# Substitutions in a minibinder against a PAS/PAC domain protein

The starting design is a 67-residue minibinder of two helices joined by a loop. It rests the end of its first helix against the target, a PAS/PAC domain protein from Betaproteobacteria. All structures and outcomes here are computed predictions rather than laboratory measurements.

Target sequence: MNHLPYQAMIEQMTDSAIYADKQGIIRVWNKASENLFGFTREEALGQSLDIIIPEHLRAPHWRGFHAAITTGKTKHGGKATRTKALHKNGGFIYAEVSFCVITDPISGECGSLSTARPAPPKEKN

Starting design: SKEEAIEALKELLDFLNDREEYHEQELNWEGGGQPGDEPDKKTERKVKALKEQIAIVKKALEIVENA

Predicted structure:
Amino acid sequence: MNHLPYQAMIEQMTDSAIYADKQGIIRVWNKASENLFGFTREEALGQSLDIIIPEHLRAPHWRGFHAAITTGKTKHGGKATRTKALHKNGGFIYAEVSFCVITDPISGECGSLSTARPAPPKEKN
Amino acid sequence: SKEEAIEALKELLDFLNDREEYHEQELNWEGGGQPGDEPDKKTERKVKALKEQIAIVKKALEIVENA
């Protein structure tokens, strides 16, 4: 089989790519994720997704996360939402985030892949 | 006074916008950004009601500012 640079593709893509295992532990954190959220790969790997989730949004996130992992459902490939997230420095950022469930064909385990880019400024009143 | 009314409406609008975003973000994070997720219907109703209230307050502010 010809070699394809999948790891380099994930590392070098312009959007943030984050993979979390079924427990919500970050296992992939590309360069764009470092730029967007402020955590280096070393700081993020092995951490809970909680590090980028505002505290009051963690409970709803984990409900949706576990439901998605349980069902394996990505009905339409996901529509990006304007999502408020934590930056390493304690401030909030907005990103357009989409999400899908990934099944590892070797282990059979499910996890989440999210992609994100900076959100445009919200329209003023 | 007109100035006091404008300031009160702006404060109310800020409060409503904050509450609307708070609950909209609950929906966004629970849905994981996926179409067809079943968001909390109670929270959906809160967001809808807040958006309606924001529209009313914006209209009131426009009227007072142009009076």

The binder's W29 lies among target residues I53, P54, L57, H61, T83, K84 and A85. Nearby, its Q25 and N28 hydrogen-bond to the backbone of a target strand, while its Y22 and E26 lean on a target helix. Binder E21 hydrogen-bonds to target Y94, and binder E30 forms a salt bridge with target R63.

Each mutant is made from, and compared with, the best design so far, called the baseline.

## 1. G33P

G33P, in the binder's loop, is predicted to be harmful. The glycine has no steady contact with the target, yet the mutant cannot be placed with confidence. Proline restricts the backbone and removes its amide hydrogen, so it may prevent a shape the loop needs. G33 stays.

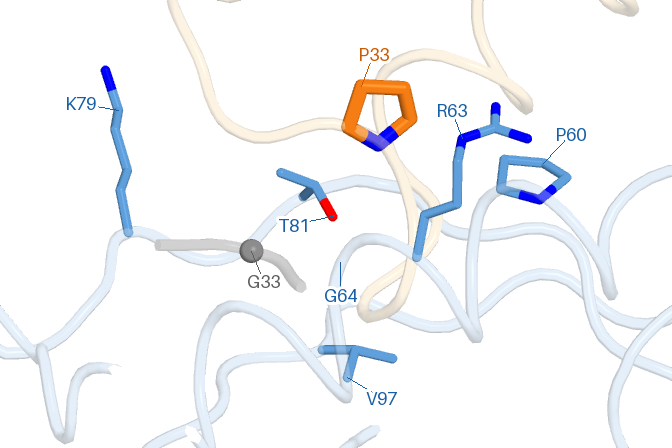
G33P laid onto the baseline pose near target P60, R63 and G64, with the old side chain gray, the new one orange and target residues blue. Only one of the repeated predictions is pictured each time, with dashes for its possible hydrogen bonds; a bond that most other predictions lack is treated as absent in the text.

## 2. Q25I

The Q25I mutant is expected to be a weaker binder. From the first helix, Q25 packs against target L57, T83 and K84 and hydrogen-bonds to the backbone of R82 and K84. With isoleucine, no reliable pose emerges, probably because a hydrocarbon side chain cannot pair with the strand as glutamine's amide can. The baseline keeps Q25.

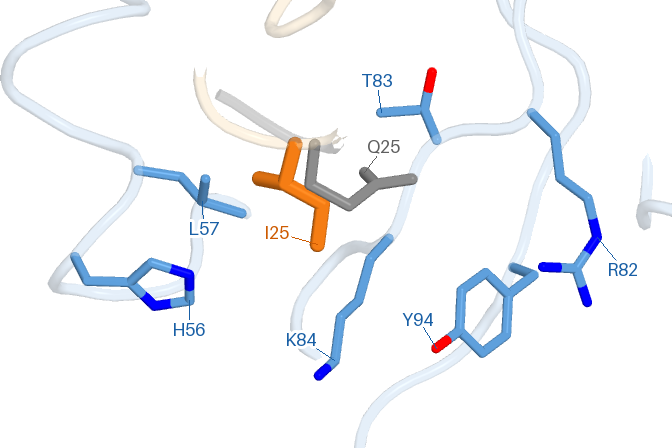
Q25I laid onto the baseline pose beside target L57, R82, T83 and K84.

## 3. W29H/G31F

Together, W29H and G31F are predicted to be helpful. At the end of the first helix, H29 covers less of the target than tryptophan, but still touches L57, H61 and T83, keeps the bond to the K84 backbone and adds a hydrogen bond to H61.

In the loop, where glycine had no steady partner, F31 reaches target F65, A68, T74 and F99, and its backbone pairs with that of K75. Binder G32 also gains a backbone bond to target G64. Covering this largely nonpolar patch may explain the gain, although neither substitution is tested alone. Both enter the baseline.

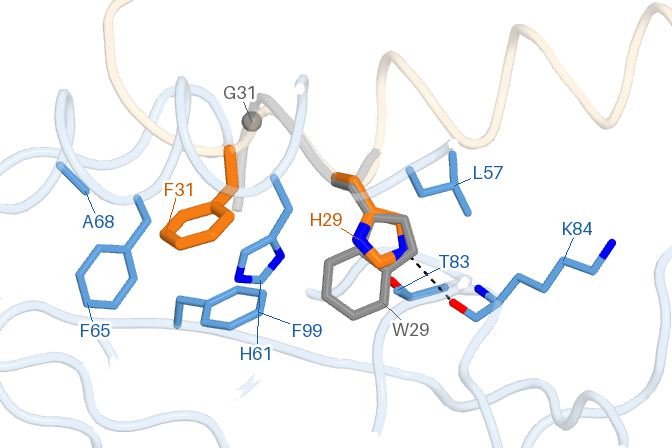
W29H/G31F among target L57, H61, F65, A68, T83, K84 and F99.

## 4. L13I

L13I is predicted to be harmless, leaving binding about the same. This first-helix position loses its contact with N125, the last residue of the target chain, which suggests that the contact matters little. Target H61 loses its hydrogen bond to binder H29 but gains packing from F31. The substitution is not carried forward.

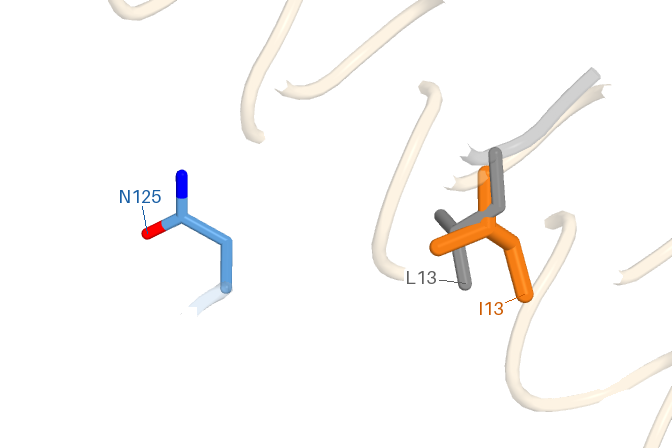
L13I near target N125.

## 5. E26G/F31L

Combining E26G with F31L is expected to give a weaker binder. In the baseline, E26 only grazes target L57 and P60, whereas F31 sits against F65, A68, T74 and F99. The mutant has no dependable pose. Glycine may loosen the first helix, or leucine may fill the patch less well than a ring, but the effects cannot be separated. Neither is kept.

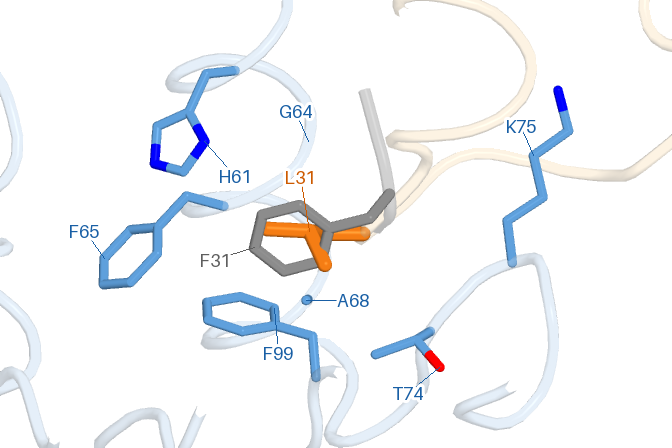
F31L with target F65, A68, T74 and F99.

## 6. D40Y

With D40Y, the design is expected to be a much stronger binder. Near the start of the second helix, aspartate's salt bridge to target K75 gives way to tyrosine packing against the same lysine. Binder G32 gains a backbone hydrogen bond to K75, and binder P39 now meets target R63. An aromatic ring can lie along lysine's hydrocarbon stem, which may seat the neighboring loop better than the charge pair does. Y40 joins the baseline.

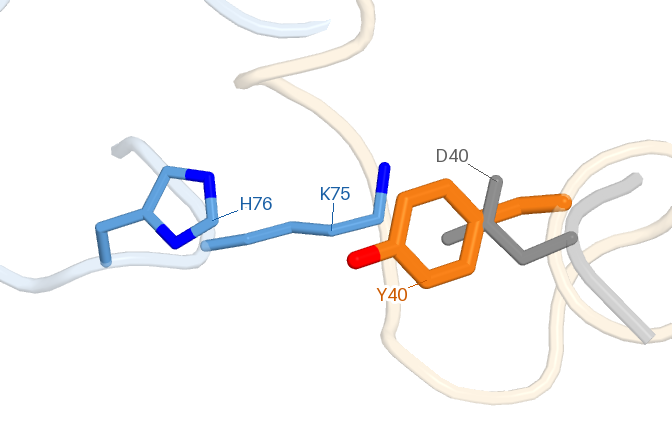
D40Y beside target K75 and H76.

## 7. E30Y

The loop substitution E30Y is predicted to be helpful. E30 touches target P60, forms a salt bridge with R63 and bonds through its backbone to K75. Tyrosine instead lies against R63 and G64, where the absence of a side chain on glycine plausibly leaves room for a flat ring.

The binder's L27 backbone now bonds to target K75, and F31 shifts from target G64, F65 and A68 toward H61 and V97. This mutant becomes the baseline.

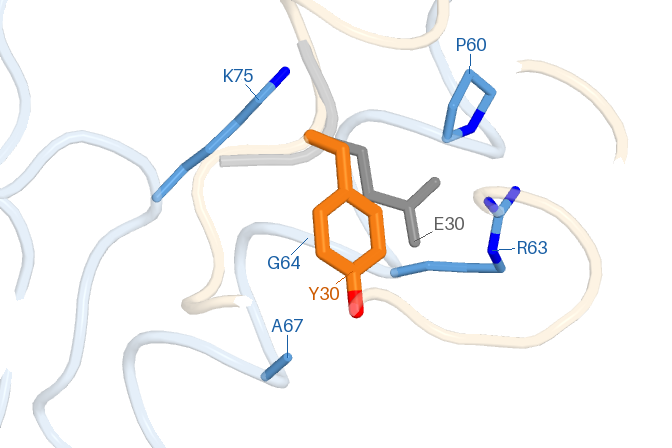
E30Y with target P60, R63, G64, A67 and K75.

## 8. Y40Q

Y40Q is predicted to be very harmful. Like tyrosine, glutamine packs against target K75 and hydrogen-bonds to it. That lysine loses its contact with binder Q34 and gains a bond from the Y30 backbone. Such modest changes do not explain so large a drop, though they hint that the ring offers more than a hydrogen bond does. Y40 remains.

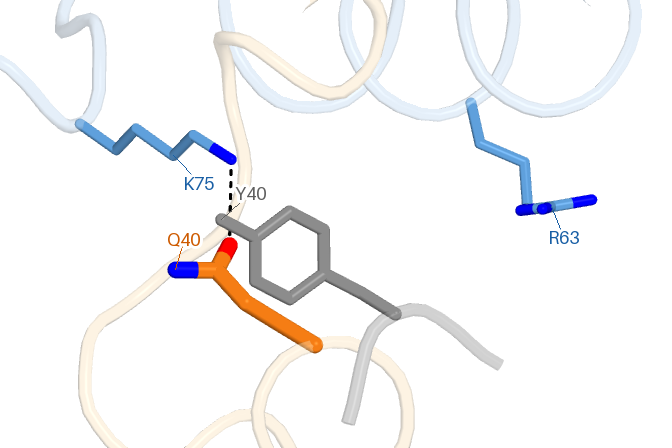
Y40Q near target R63 and K75.

## 9. Q25S

The Q25S mutant is expected to be a far weaker binder. Serine still touches target L57, but loses T83, K84 and the bonds to the strand backbone. The salt bridge from binder E21 to target R82 also disappears. Serine is polar but short, and isoleucine is nonpolar, so the position appears to need both reach and hydrogen bonding. Q25 is retained.

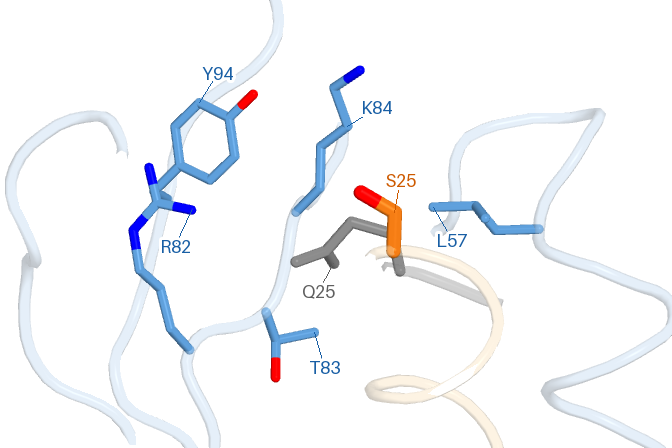
Q25S beside target L57, R82, T83 and K84.

## 10. G32H

G32H is predicted to be strongly harmful. The loop glycine pairs its backbone with those of target G64 and K75. Histidine trades these bonds for packing on G64 and F99, while target H61 loses its hydrogen bond to binder H29 and its contact with F31. A side chain here probably disturbs the loop's close fit, and the baseline keeps glycine.

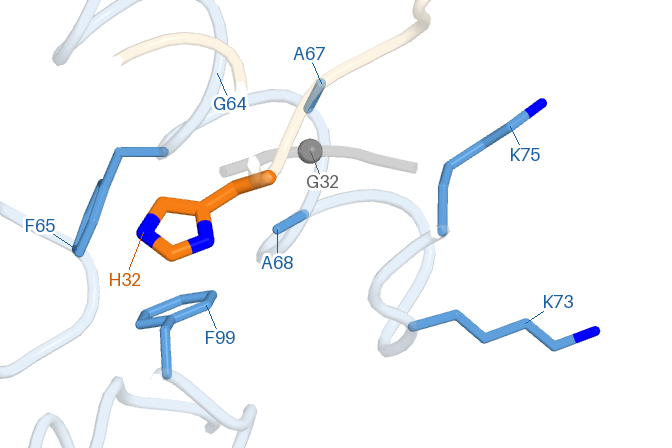
G32H among target G64, K75 and F99.

## 11. Y40D/K58R

The double mutant Y40D/K58R is expected to be a much weaker binder. In the second helix, R58 touches target N125 just as lysine does. D40 returns to a salt bridge with target K75, and binder G33 loses its backbone bond to target K73. Losing tyrosine is the likelier cause, since this reverses mutant 6, but K58R is not tested alone. Neither is adopted.

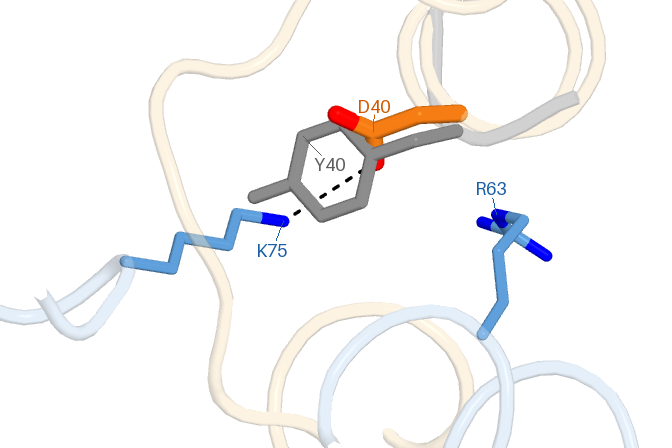
Y40D near target R63 and K75.

## 12. H29E

H29E is predicted to be very harmful. Histidine fits among target L57, H61 and T83, bonding to H61 and the K84 backbone, whereas glutamate merely brushes P60 and G64. The binder shifts, and its E21 leaves target R82 and Y94 for H56 and K84. Both histidine and tryptophan occupy this site, so it seems to suit a ring better than a negative charge. H29 stays.

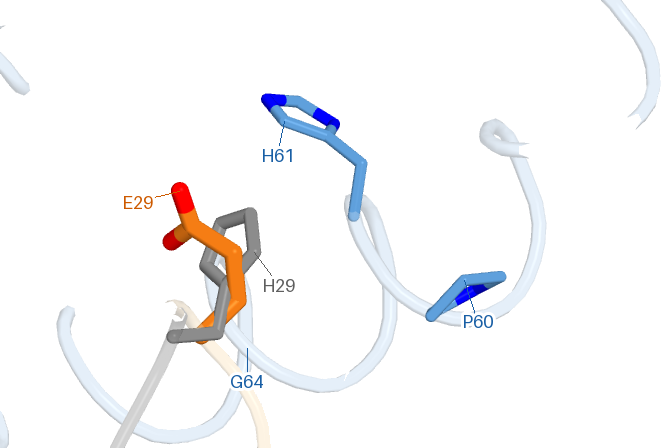
H29E near target P60, H61 and G64, with the old binder laid onto the new pose.

## 13. I54S

I54S is expected to make a far weaker binder. Isoleucine only skims target N125, and losing that contact hardly explains the result. Serine may instead weaken the packing of the second helix against the first, which would fit the loss of salt bridges from binder E20 and E21 to target K122 and R82, respectively. The baseline is unchanged.

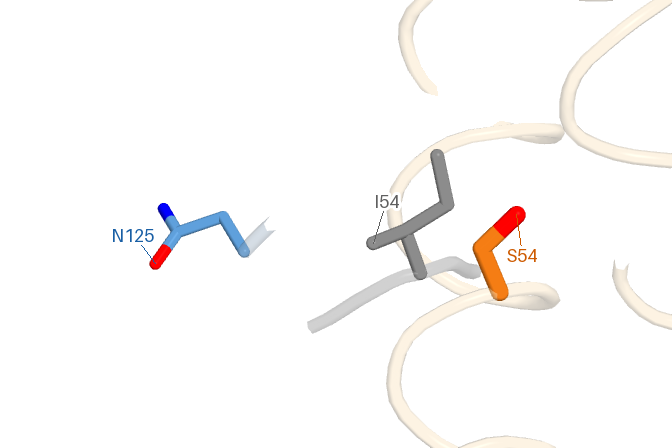
I54S near target N125.

## 14. K58L

K58L is predicted to be harmless, with no clear gain or loss. Leucine rests against target N125 as lysine does, although binder Q34 loses touch with target K75. A positive charge seems unnecessary at this position, but the baseline keeps K58.

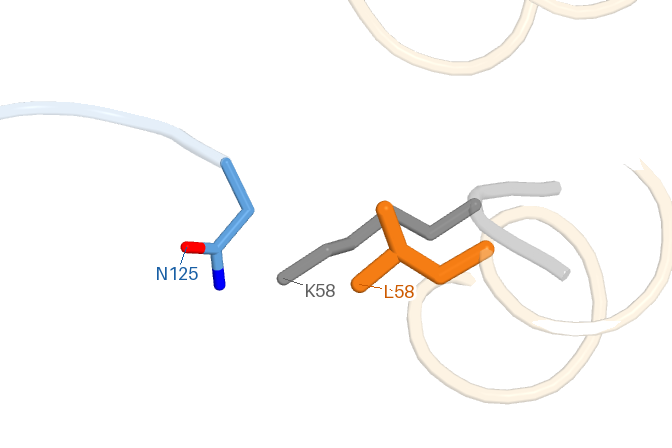
K58L beside target N125.

## 15. F31Y/Q34F

The loop mutant F31Y/Q34F is expected to be a weaker binder. Y31 keeps its contacts with target H61 and F99 and the backbone bond to K75, but exchanges V97 for H76. F34 loses glutamine's contact with target K75. Either a hydroxyl in a nonpolar patch or poorer packing around the lysine could be responsible. Both substitutions are set aside.

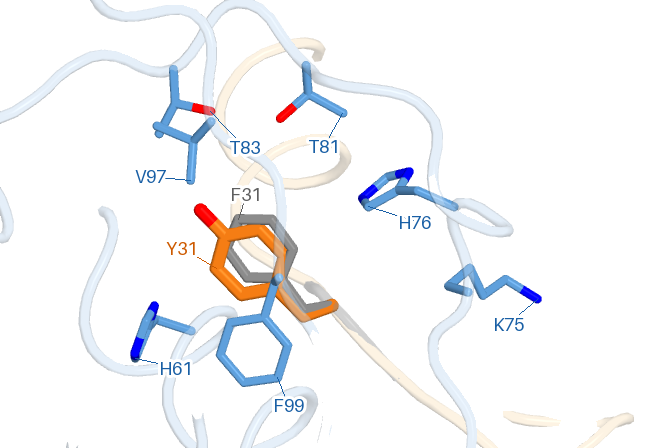
F31Y among target H61, K75, H76, V97 and F99.

## 16. E26T/G32S

Pairing E26T with G32S is predicted to be strongly harmful. T26 still touches target P60 but no longer L57. S32 meets target A68 and gives up the backbone bonds to G64 and K75. The resemblance to G32H suggests that even a small side chain is unwelcome, though threonine's poor fit to helices may contribute. Neither is carried forward.

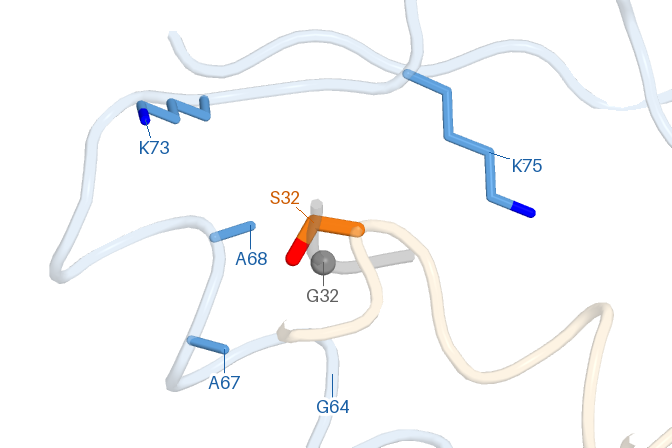
G32S with target G64, A68 and K75.

## 17. F31A

With F31A, the design is expected to be a much weaker binder. Alanine preserves the backbone bond to target K75 but cannot reach H61, V97 or F99. Binder L27 and G32 also lose their bonds to K75. The phenyl ring thus appears both to cover nonpolar surface and to position the loop, and it is kept.

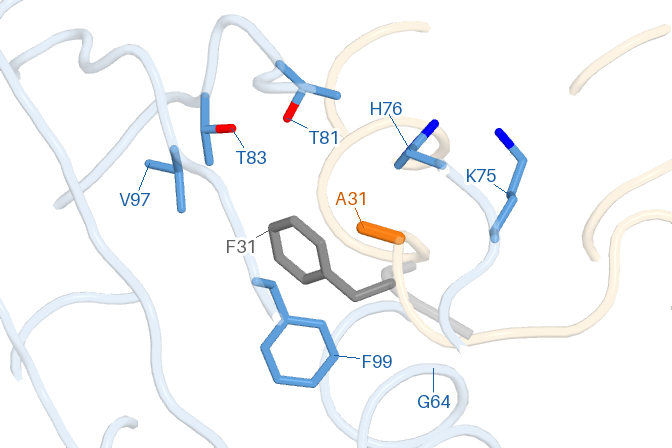
F31A near target K75, V97 and F99.

## 18. E21L/E26K

E21L/E26K is predicted to be very harmful. On the first helix, E21 forms salt bridges with target R82 and K122 and a hydrogen bond with Y94, while E26 lies against L57 and P60. The mutant's placement is uncertain. Removing both acids and adding a lysine probably suits this basic surface poorly, though neither substitution can be singled out. Both glutamates stay.

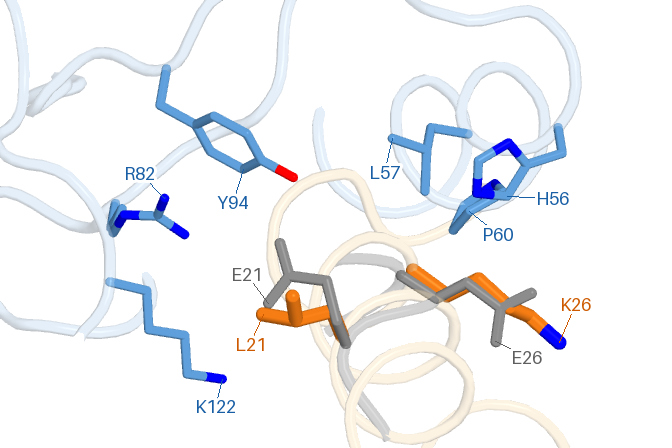
E21L/E26K laid onto the baseline pose near target L57, P60, R82, Y94 and K122.

## 19. L13F/E21K

The L13F/E21K mutant is expected to be a far weaker binder. L13 has no lasting target contact in the baseline, while E21 engages R82, Y94 and K122. No convincing pose is found for the mutant. Lysine would plausibly be repelled by the target's R82 and K122, although the bulkier F13 might also disturb the binder's fold. The baseline stands.

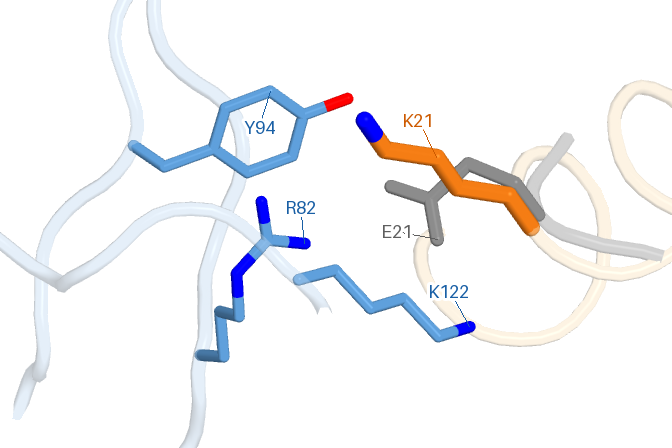
E21K laid onto the baseline pose beside target R82, Y94 and K122.

## The best design

The best design is mutant 7, which carries W29H/E30Y/G31F/D40Y and is expected to be a much stronger binder than the starting design. Its interface is predicted with confidence.

Final sequence: SKEEAIEALKELLDFLNDREEYHEQELNHYFGGQPGDEPYKKTERKVKALKEQIAIVKKALEIVENA

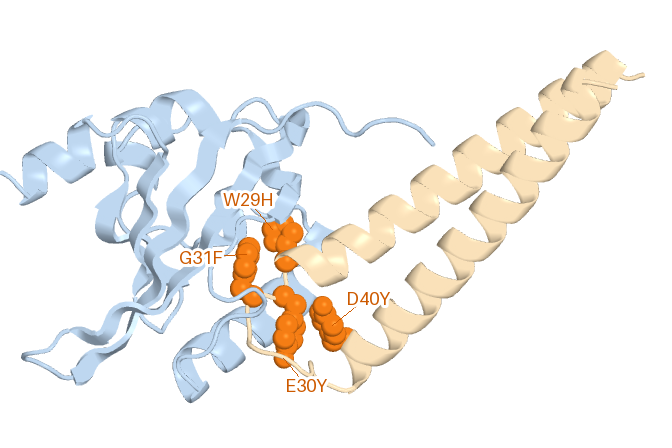
The whole final complex, with the target pale blue, the binder pale orange and the side chains that differ from the start as orange spheres.

## What this target wants from a binder

The predictions favor an interface carried by the end of the first helix, the loop and the start of the second helix. On the first helix, they favor glutamine at 25, long and polar enough to bond to the backbone of target R82 and K84, and a hydrogen-bonding ring such as histidine at 29, between target L57, H61 and T83. An acid at 21 complements target R82 and K122, although the evidence comes from double mutants.

Further along, they favor tyrosine at 30 against target R63 and G64, phenylalanine at 31 against H61, V97 and F99, and tyrosine at 40 against K75. At both 30 and 40, aromatic packing on a basic residue is predicted to serve better than a salt bridge to it. Glycine at 32 appears to let the loop bond directly to the target backbone.

The predictions disfavor a short or nonpolar residue at 25, glutamate at 29, loss of the ring at 31 or 40, a side chain at 32 and proline at 33. Positions 13 and 58 tolerate the single substitutions tried, but I54 is best preserved, even though it scarcely meets the target.